Target, a DUF2190 family protein from Comamonas: MANKFYPKGAQKLLSGAINFSADTIKAVLVPAAYVYSDTHEFLSDLGAVVGAAVELQNKVVTGGVFDADDISFGAVAAGSTVKAIALFKDTGSAATSPLLAYYDVVTGFPFSTNGSEVSTPWSDGPAKILSLV

Starting antibody Fv: VH: QVQLQQSGPRLVRPSQTLSLTCAISGDSISSEGILWSWIRQSPSRGLEWLGRTVVYEEVRNDYAVSVKSRITVNPDTSRNQFTLQLNSVTPEDTALYYCARIKEAELTFVEYFDYWGQGTLVTVSS VL: QSALTQPASVSGSPGQSITISCTGTSSDVGGLSYVSWYQQHPDKAPKVLLYENSKRPSGVSSRFSGSKSGNTASLTISGLQAEDQADYHCSSFLPGGTHVFGGGTKLTVL

Here is the predicted structure of the unmutated complex.
């Protein structure tokens, strides 16, 4: 899986402004209309997202590798095409919530929503959700 | 009850700076999930979004590409107000200027303008 | 600049239903951009009617409803009333944290 840090999110990680263990980290489904850019910094840069953001639970950081429980986005209203997942730190406002990572190589993506539950198992490979090593 | 009260000069000479103020009552400029915006309206272009500011957690501004090189939006938390500055104006900047509150929708983070100021007609003329 | 196309005018009689369209491209209305709708009476500021294509804020009549299909969003006003005579604007919230408006539609109630 090709993990991609948003450059501004990586900057905040390296400067100590983001702590994956302590901070509230959430995932969102990214619509097909979004075009990734290295200049994107905050959640509102995605525009509207598909469905609700979901908080990652039971986060683990070990040896430069970040993992957490698999997540479900619940039932997601029909009529959307999802191409990616984005991770962000939730500050309480999309305009100030830093974007962290972007995943567009995910099993079953892209897909069209149909009102059914959308679940995303994280990789079981050695890189898990994210790896710095 | 949220109210946005606009003030500022209504006539500006070409090449000068257009300056407007939006005073907020019934809400805080730093409220969670809230942003503050300037929008203008002219017969030739209709409604045109100019930019927005957010103050919750940290100050951040985003501007429309068409005015990005000339615009500044400044929040003032001590006075619970925000300003528009538009530099190097021309007669094409003549418009009815609105300030507005942006609310983020909880689930999708869609931004929409739920409260608007009364509007200020600014004429750019020599 | 207006990236969204609305009819310049529509008309209807009291009690009828009318629909105002807002058509864009795959980058602004198509895909999963969300459309908002605003009503503007003469010499007044706009007032939000709908957001997220079809959701009504508190205090907005259920006579106003919205939908989106492909690259076109629609505002429907049922049970048309004289006070519905106004300009109607659509807006899209775009990736990159930006906004665009349609050119506006004048509704005349006959």
């Amino acid at each position: 899986m090709a993990n991609k840090f948003y450059p501004k999110g990586a900057q905040k990680l390296l400067s100590g402004a983001i702590n994956f263990s302590a901070d509230t980290i959430k995932a969102v489904l990214v619509p097909a209309a979004y075009v990734y850019s290295d200049t994107h910094e905050f959640l509102s840069d995605l525009g509207a997202v598909v469905g609700a953001a979901v908080e990652l639970q039971n986060k683990v950081v070990t040896g430069g590798v970040f993992d957490a429980d698999d997540i479900s986005f619940g039932a997601v209203a029909a009529g959307s095409t999802v191409k990616a997942i984005a991770l962000f730190k939730d500050t309480g406002s999309a305009a100030t919530s830093p974007l962290l990572a972007y995943y567009d190589v995910v099993t079953g993506f892209p897909f069209s929503t149909n009102g059914s539950e959308v679940s995303t198992p994280w990789s079981d490979g050695p890189a898990k959700i994210l790896s710095l090593v | 009850q949220v109210q946005l009260q606009q003030s500022g000069p209504r006539l500006v000479r070409p090449s000068q700076t257009l300056s407007l103020t939006c005073a907020i009552s019934g809400d805080s400029i730093s409220s969670e999930g809230i942003l503050w915006s300037w929008i203008r309206q002219s017969p030739s272009r209709g409604l045109e979004w100019l930019g927005r500011t957010v103050v919750y957690e940290e100050v951040r501004n985003d501007y429309a590409v068409s005015v990005k090189s000339r615009i500044t939006v400044n929040p003032d938390t001590s006075r619970n107000q925000f300003t528009l500055q538009l530099n190097s104006v021309t007669p094409e900047d003549t418009a009815l200027y609105y300030c507005a509150r942006i609310k983020e929708a909880e689930l999708t983070f869609v931004e929409y303008f739920d409260y608007w100021g009364q509007g200020t007609l600014v004429t750019v003329s020599s | 600049q207006s990236a969204l196309t609305q009819p310049a005018s529509v008309s209807g009689s009291p009690g009828q239903s009318i629909t105002i369209s807002c058509t864009g491209t795959s980058s602004d209305v198509g895909g999963l951009s969300y459309v908002s709708w605003y009503q503007q009476h003469p010499d007044k500021a706009p007032k939000v009617l709908l957001y997220e294509n079809s959701k009504r804020p508190s205090g907005v009549s259920s006579r106003f409803s919205g939908s989106k299909s492909g690259n076109t969003a629609s505002l429907t006003i049922s049970g048309l009333q004289a006070e519905d005579q106004a300009d109607y604007h659509c807006s899209s919230f775009l990736p990159g944290g930006t906004h665009v408006f349609g050119g506006g539609t004048k509704l005349t109630v006959l």

The site centred on a short target helix, L43 to D45 plus L46, together with the stretch from G47 to A53, a loop from T91 to T96 and a patch around P31. Binder residues carry HC or LC for the heavy or light chain, and unprefixed residues belong to the target. Numbering is sequential along each chain. All structures and binding outcomes here came from computation, and none was measured.

## Variant 1: HC R60Q

HC R60Q, in CDR-H2, ranked about level with the starting design. The arginine had rested against F42, formed a salt bridge with D45 and hydrogen bonded to the A95 backbone. Glutamine kept only the F42 contact, and HC E58 lost its own contact with F42. The contacts did not explain why these losses cost so little. The start remained the running best.

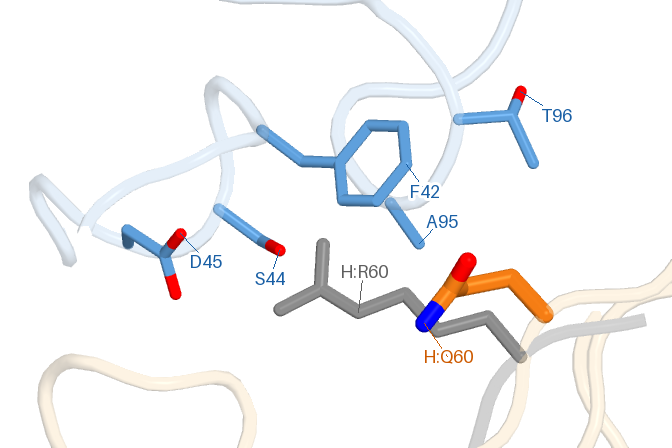
HC R60Q near F42, D45 and A95, with the old side chain in gray, the new one in orange and target residues in blue. These views use one predicted model apiece and draw its polar contacts as dashes; the text follows the consensus of the predictions, so the two can differ.

## Variant 2: HC G33K

HC G33K, in CDR-H1, was predicted to improve binding greatly and became the running best. Glycine had only grazed G92 and S93, whereas lysine hydrogen bonded to the G92 backbone and used its own backbone to bond with S93. This hold on the target loop probably outweighed the loss of hydrogen bonds from HC E104 to S93 and A95, and of a contact between LC L32 and S80.

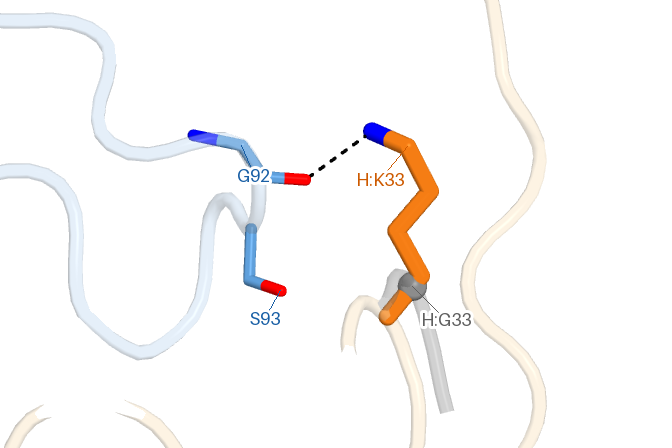
HC G33K beside target G92 and S93.

## Variant 3: LC P95H

LC P95H, in CDR-L3, left predicted binding essentially unchanged and was not kept. Proline lay against target Y34 and L46, while histidine met Y34 and V35. Exchanging one hydrophobic neighbour for another may have been an even trade.

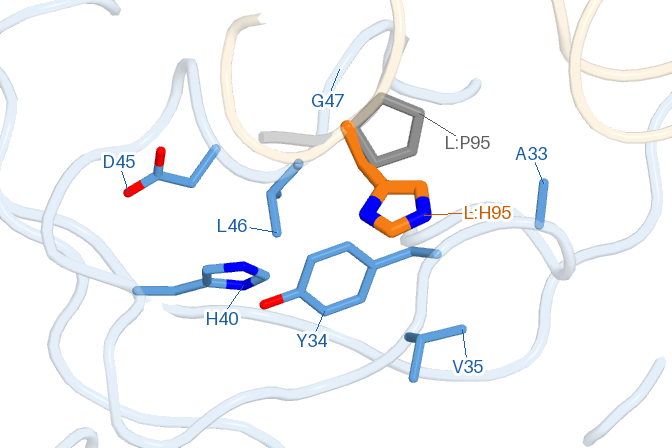
LC P95H with target Y34, V35 and L46.

## Variant 4: HC L107E

The CDR-H3 substitution HC L107E was computed to be favorable and was carried forward. Leucine had hardly reached V49, G51 and A52, while glutamate settled against A52. No salt bridge appeared, so the gain could not be assigned to a charge pair.

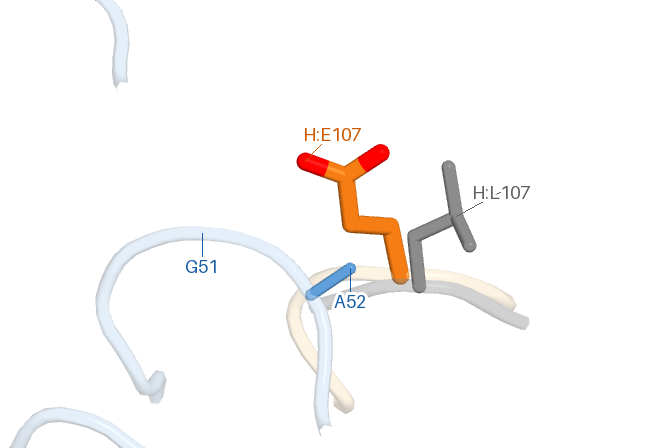
HC L107E next to target G51 and A52.

## Variant 5: HC Y56L/LC P95L

HC Y56L/LC P95L ranked far worse than the running best. In CDR-H2, leucine touched G92 and S93 but lacked the tyrosine's hydrogen bond to the T91 backbone. In CDR-L3, leucine met A33 instead of target Y34 and L46. The hydrogen bonds of HC K33 also rearranged, HC L35 left A95, and HC E104 regained its bond to S93. Neither substitution was tried alone, so either or both could have been responsible.

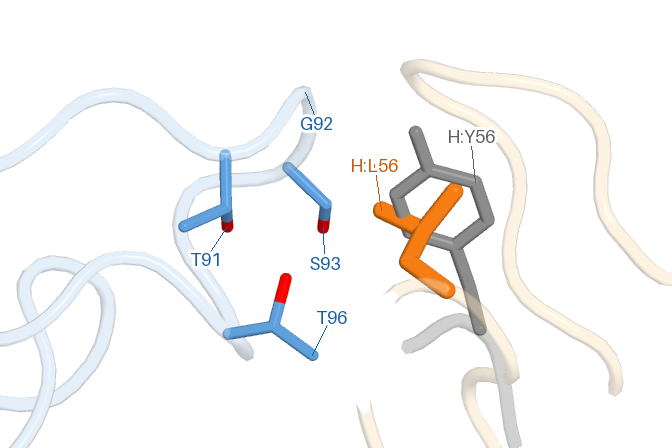
HC Y56L among target T91, G92, S93 and T96.

## Variant 6: LC G96P

LC G96P, in CDR-L3, was predicted to impair binding severely. Glycine had made a backbone-to-backbone hydrogen bond with D45, whereas proline merely pressed against S44 and D45. The binder shifted on the target, and HC R52 lost its bond to S44, among other changes. Proline has no amide hydrogen and restricts backbone angles, either of which could have spoiled the fit against the helix.

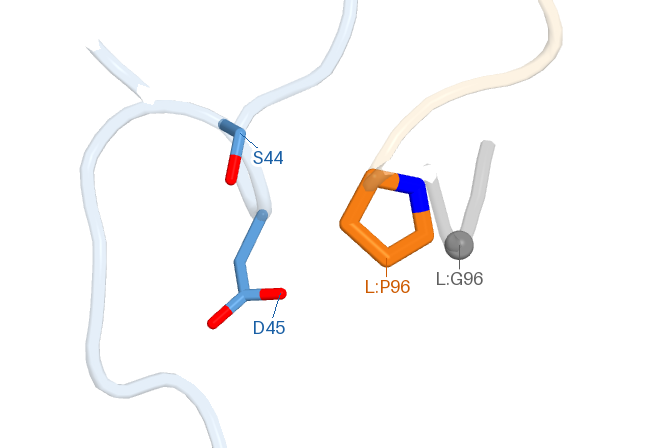
LC G96P at target S44 and D45, with the old binder laid onto the new pose.

## Variant 7: LC S33L/LC G97S

LC S33L/LC G97S was predicted to boost binding, and both substitutions joined the running best. In CDR-L1, leucine packed against P31, which serine had only brushed. In CDR-L3, the new serine hydrogen bonded to the side chains and backbones of S44 and D45, where glycine had made little contact. Nonpolar packing on proline and a small hydroxyl beside polar helix residues were both plausible gains, but their shares were not separated.

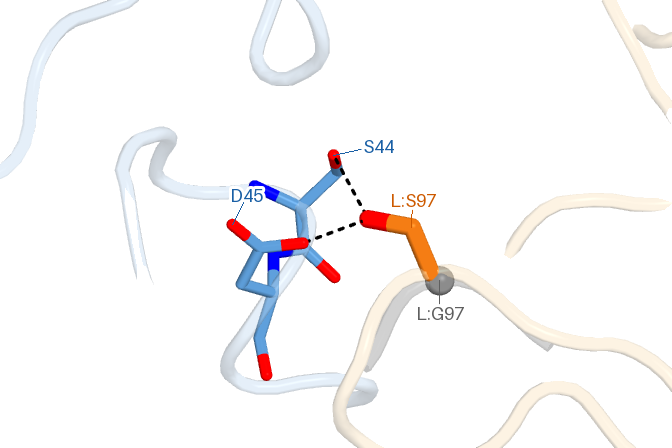
LC G97S facing target S44 and D45.

## Variant 8: LC F93Y

LC F93Y, in CDR-L3, ranked worse. Phenylalanine had lain against S44 and G47; tyrosine bonded to the S44 backbone and packed against G47 and A48. The light chain gained contacts with A33, but HC R52 lost S44, HC L35 lost A95 and HC E107 lost G51. Accommodating the hydroxyl seemingly cost more than the new bond returned.

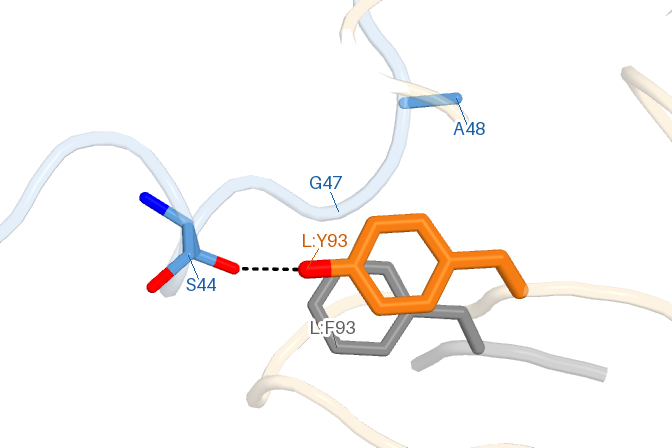
LC F93Y alongside target S44, G47 and A48.

## Variant 9: HC F109Y

HC F109Y, in CDR-H3, was computed to be neutral, so phenylalanine stayed. Both rings sat on the hydrophobic patch formed by L43, V49, A53 and A94. The ring apparently supplied the packing, with the hydroxyl adding little.

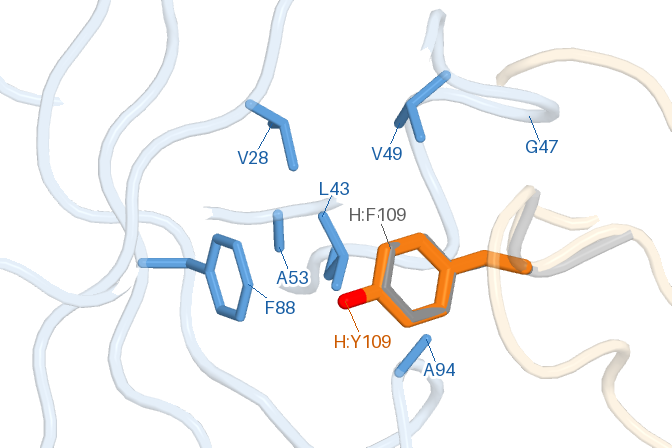
HC F109Y amid target L43, V49, A53 and A94.

## Variant 10: HC E32Q

The ranking hardly moved with HC E32Q, in CDR-H1, and it was not adopted. Glutamine retained the glutamate's contact with G92 and added a hydrogen bond to its backbone. An amide can donate a bond where a carboxylate cannot, but here that brought no evident benefit.

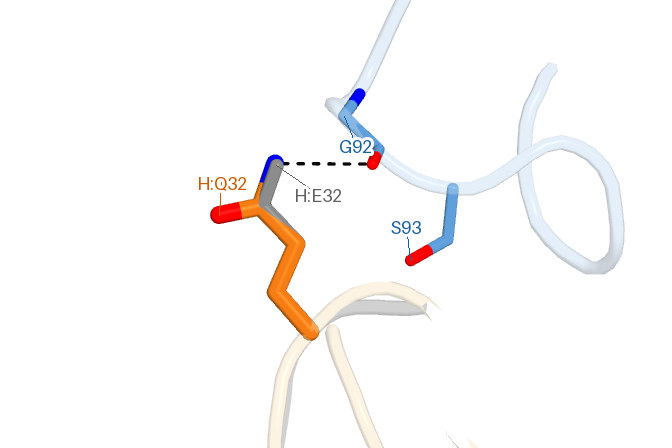
HC E32Q near target G92 and S93.

## Variant 11: HC E107Y

HC E107Y ranked about the same as the running best, which kept its glutamate. That residue packed against G51 and A52, while tyrosine only skimmed them and V49, much as leucine had. Since tyrosine matched glutamate without its charge or closer packing, the contacts did not explain why leucine had fared worse.

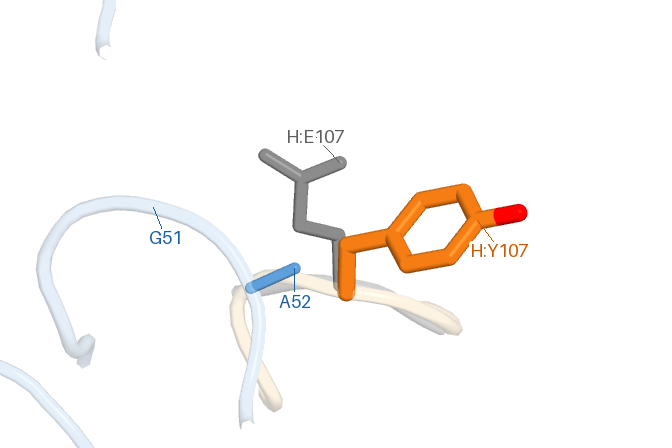
HC E107Y beside target G51 and A52.

## Variant 12: HC R52P

HC R52P, in CDR-H2, was computed to be strongly unfavorable. Arginine had hydrogen bonded to S44, and proline made no lasting contact with the target. HC V54 also came away from A95 and T96, and HC Y56 lost its bond to T91, suggesting that proline distorted the whole CDR.

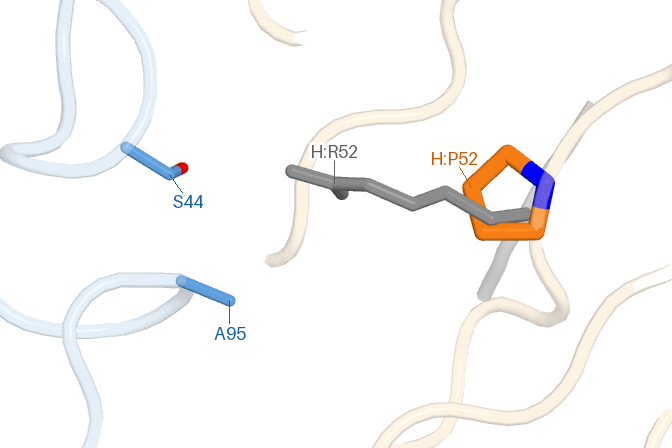
HC R52P with target S44 and A95.

## Variant 13: HC E104V

HC E104V, in CDR-H3, was predicted to diminish binding. Glutamate had packed against S93 and A94 and bonded to the A94 backbone, but the shorter, nonpolar valine held no stable contact. HC K33 and HC Y56 lost their hydrogen bonds to the same target loop, so the glutamate may have helped keep them in place.

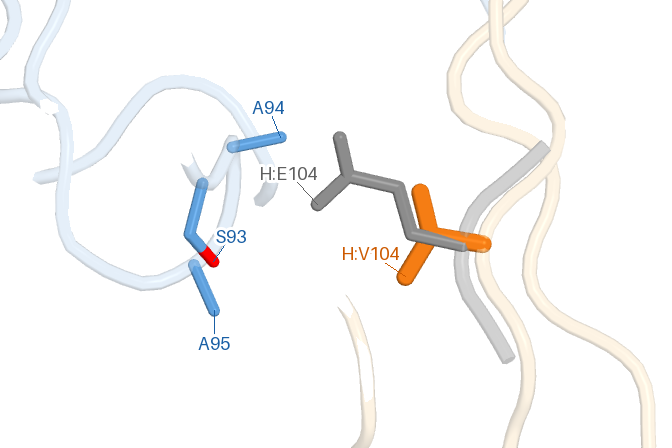
HC E104V next to target S93, A94 and A95.

## Variant 14: HC T108D

Predicted binding was about the same with HC T108D, in CDR-H3, and threonine was retained. Both residues made a backbone-to-backbone hydrogen bond with V49, although HC E107 lost touch with G51. A contact made through the main chain probably explained the tolerance.

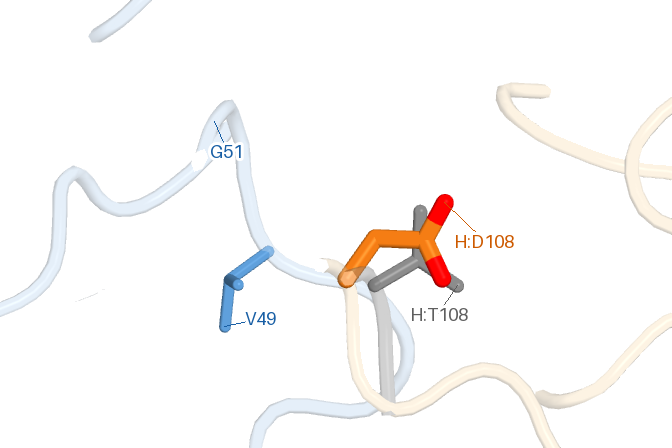
HC T108D near target V49 and G51.

## Variant 15: HC Y56N/HC T108Y

HC Y56N/HC T108Y ranked worse. Asparagine bonded to T96, giving up the tyrosine's bond to T91 and its packing against G92 and S93. HC E57 also lost T91, and HC E58 moved away from E41 and F42. HC Y108 kept the backbone bond to V49 and added contact with G51. The losses pointed toward HC Y56N, though no variant isolated it.

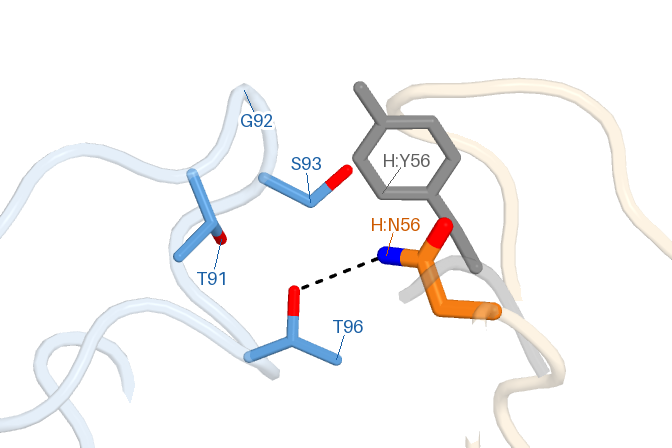
HC Y56N among target T91, G92, S93 and T96.

## Variant 16: HC E104F

HC E104F was computed to be unfavorable. Phenylalanine reached S93 but lost the glutamate's packing and hydrogen bond at A94, and HC K33 and HC Y56 again lost their bonds to the loop. Small and large nonpolar residues thus both fell short, probably because this position needed a hydrogen bond acceptor.

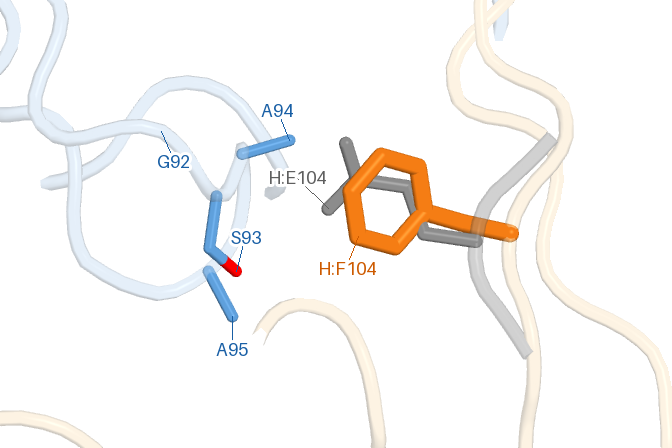
HC E104F with target G92, S93, A94 and A95.

## The resulting design

Variant 7 was the overall best and ranked far better than the start. It carried HC G33K/HC L107E/LC S33L/LC G97S.

Final sequence: VH: QVQLQQSGPRLVRPSQTLSLTCAISGDSISSEKILWSWIRQSPSRGLEWLGRTVVYEEVRNDYAVSVKSRITVNPDTSRNQFTLQLNSVTPEDTALYYCARIKEAEETFVEYFDYWGQGTLVTVSS VL: QSALTQPASVSGSPGQSITISCTGTSSDVGGLLYVSWYQQHPDKAPKVLLYENSKRPSGVSSRFSGSKSGNTASLTISGLQAEDQADYHCSSFLPGSTHVFGGGTKLTVL

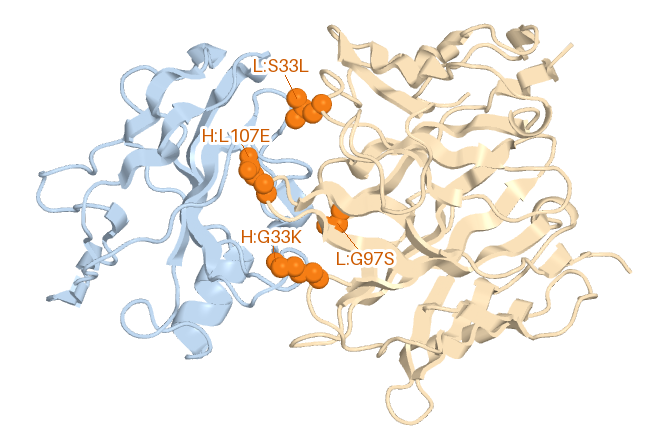
The whole final complex, with the target in pale blue, the binder in pale orange and side chains that differ from the start as orange spheres.

Along the target's T91 to T96 loop, the predictions favored long side chains that hydrogen bond to backbone: lysine at HC 33, glutamate at HC 104 and, less certainly, tyrosine at HC 56. At the helix, they favored arginine at HC 52, glycine at LC 96 and phenylalanine over tyrosine at LC 93. Serine at LC 97, facing S44 and D45, was favored jointly with leucine at LC 33 against P31. Either phenylalanine or tyrosine at HC 109 covered the hydrophobic patch, and glutamate or tyrosine at HC 107 was preferable to leucine. HC 32, HC 60, HC 108 and LC 95 each tolerated the substitution tried there alone.

The predictions argued against proline at HC 52 or LC 96, nonpolar residues at HC 104, and gaining a hydrogen bond at the expense of neighbouring contacts.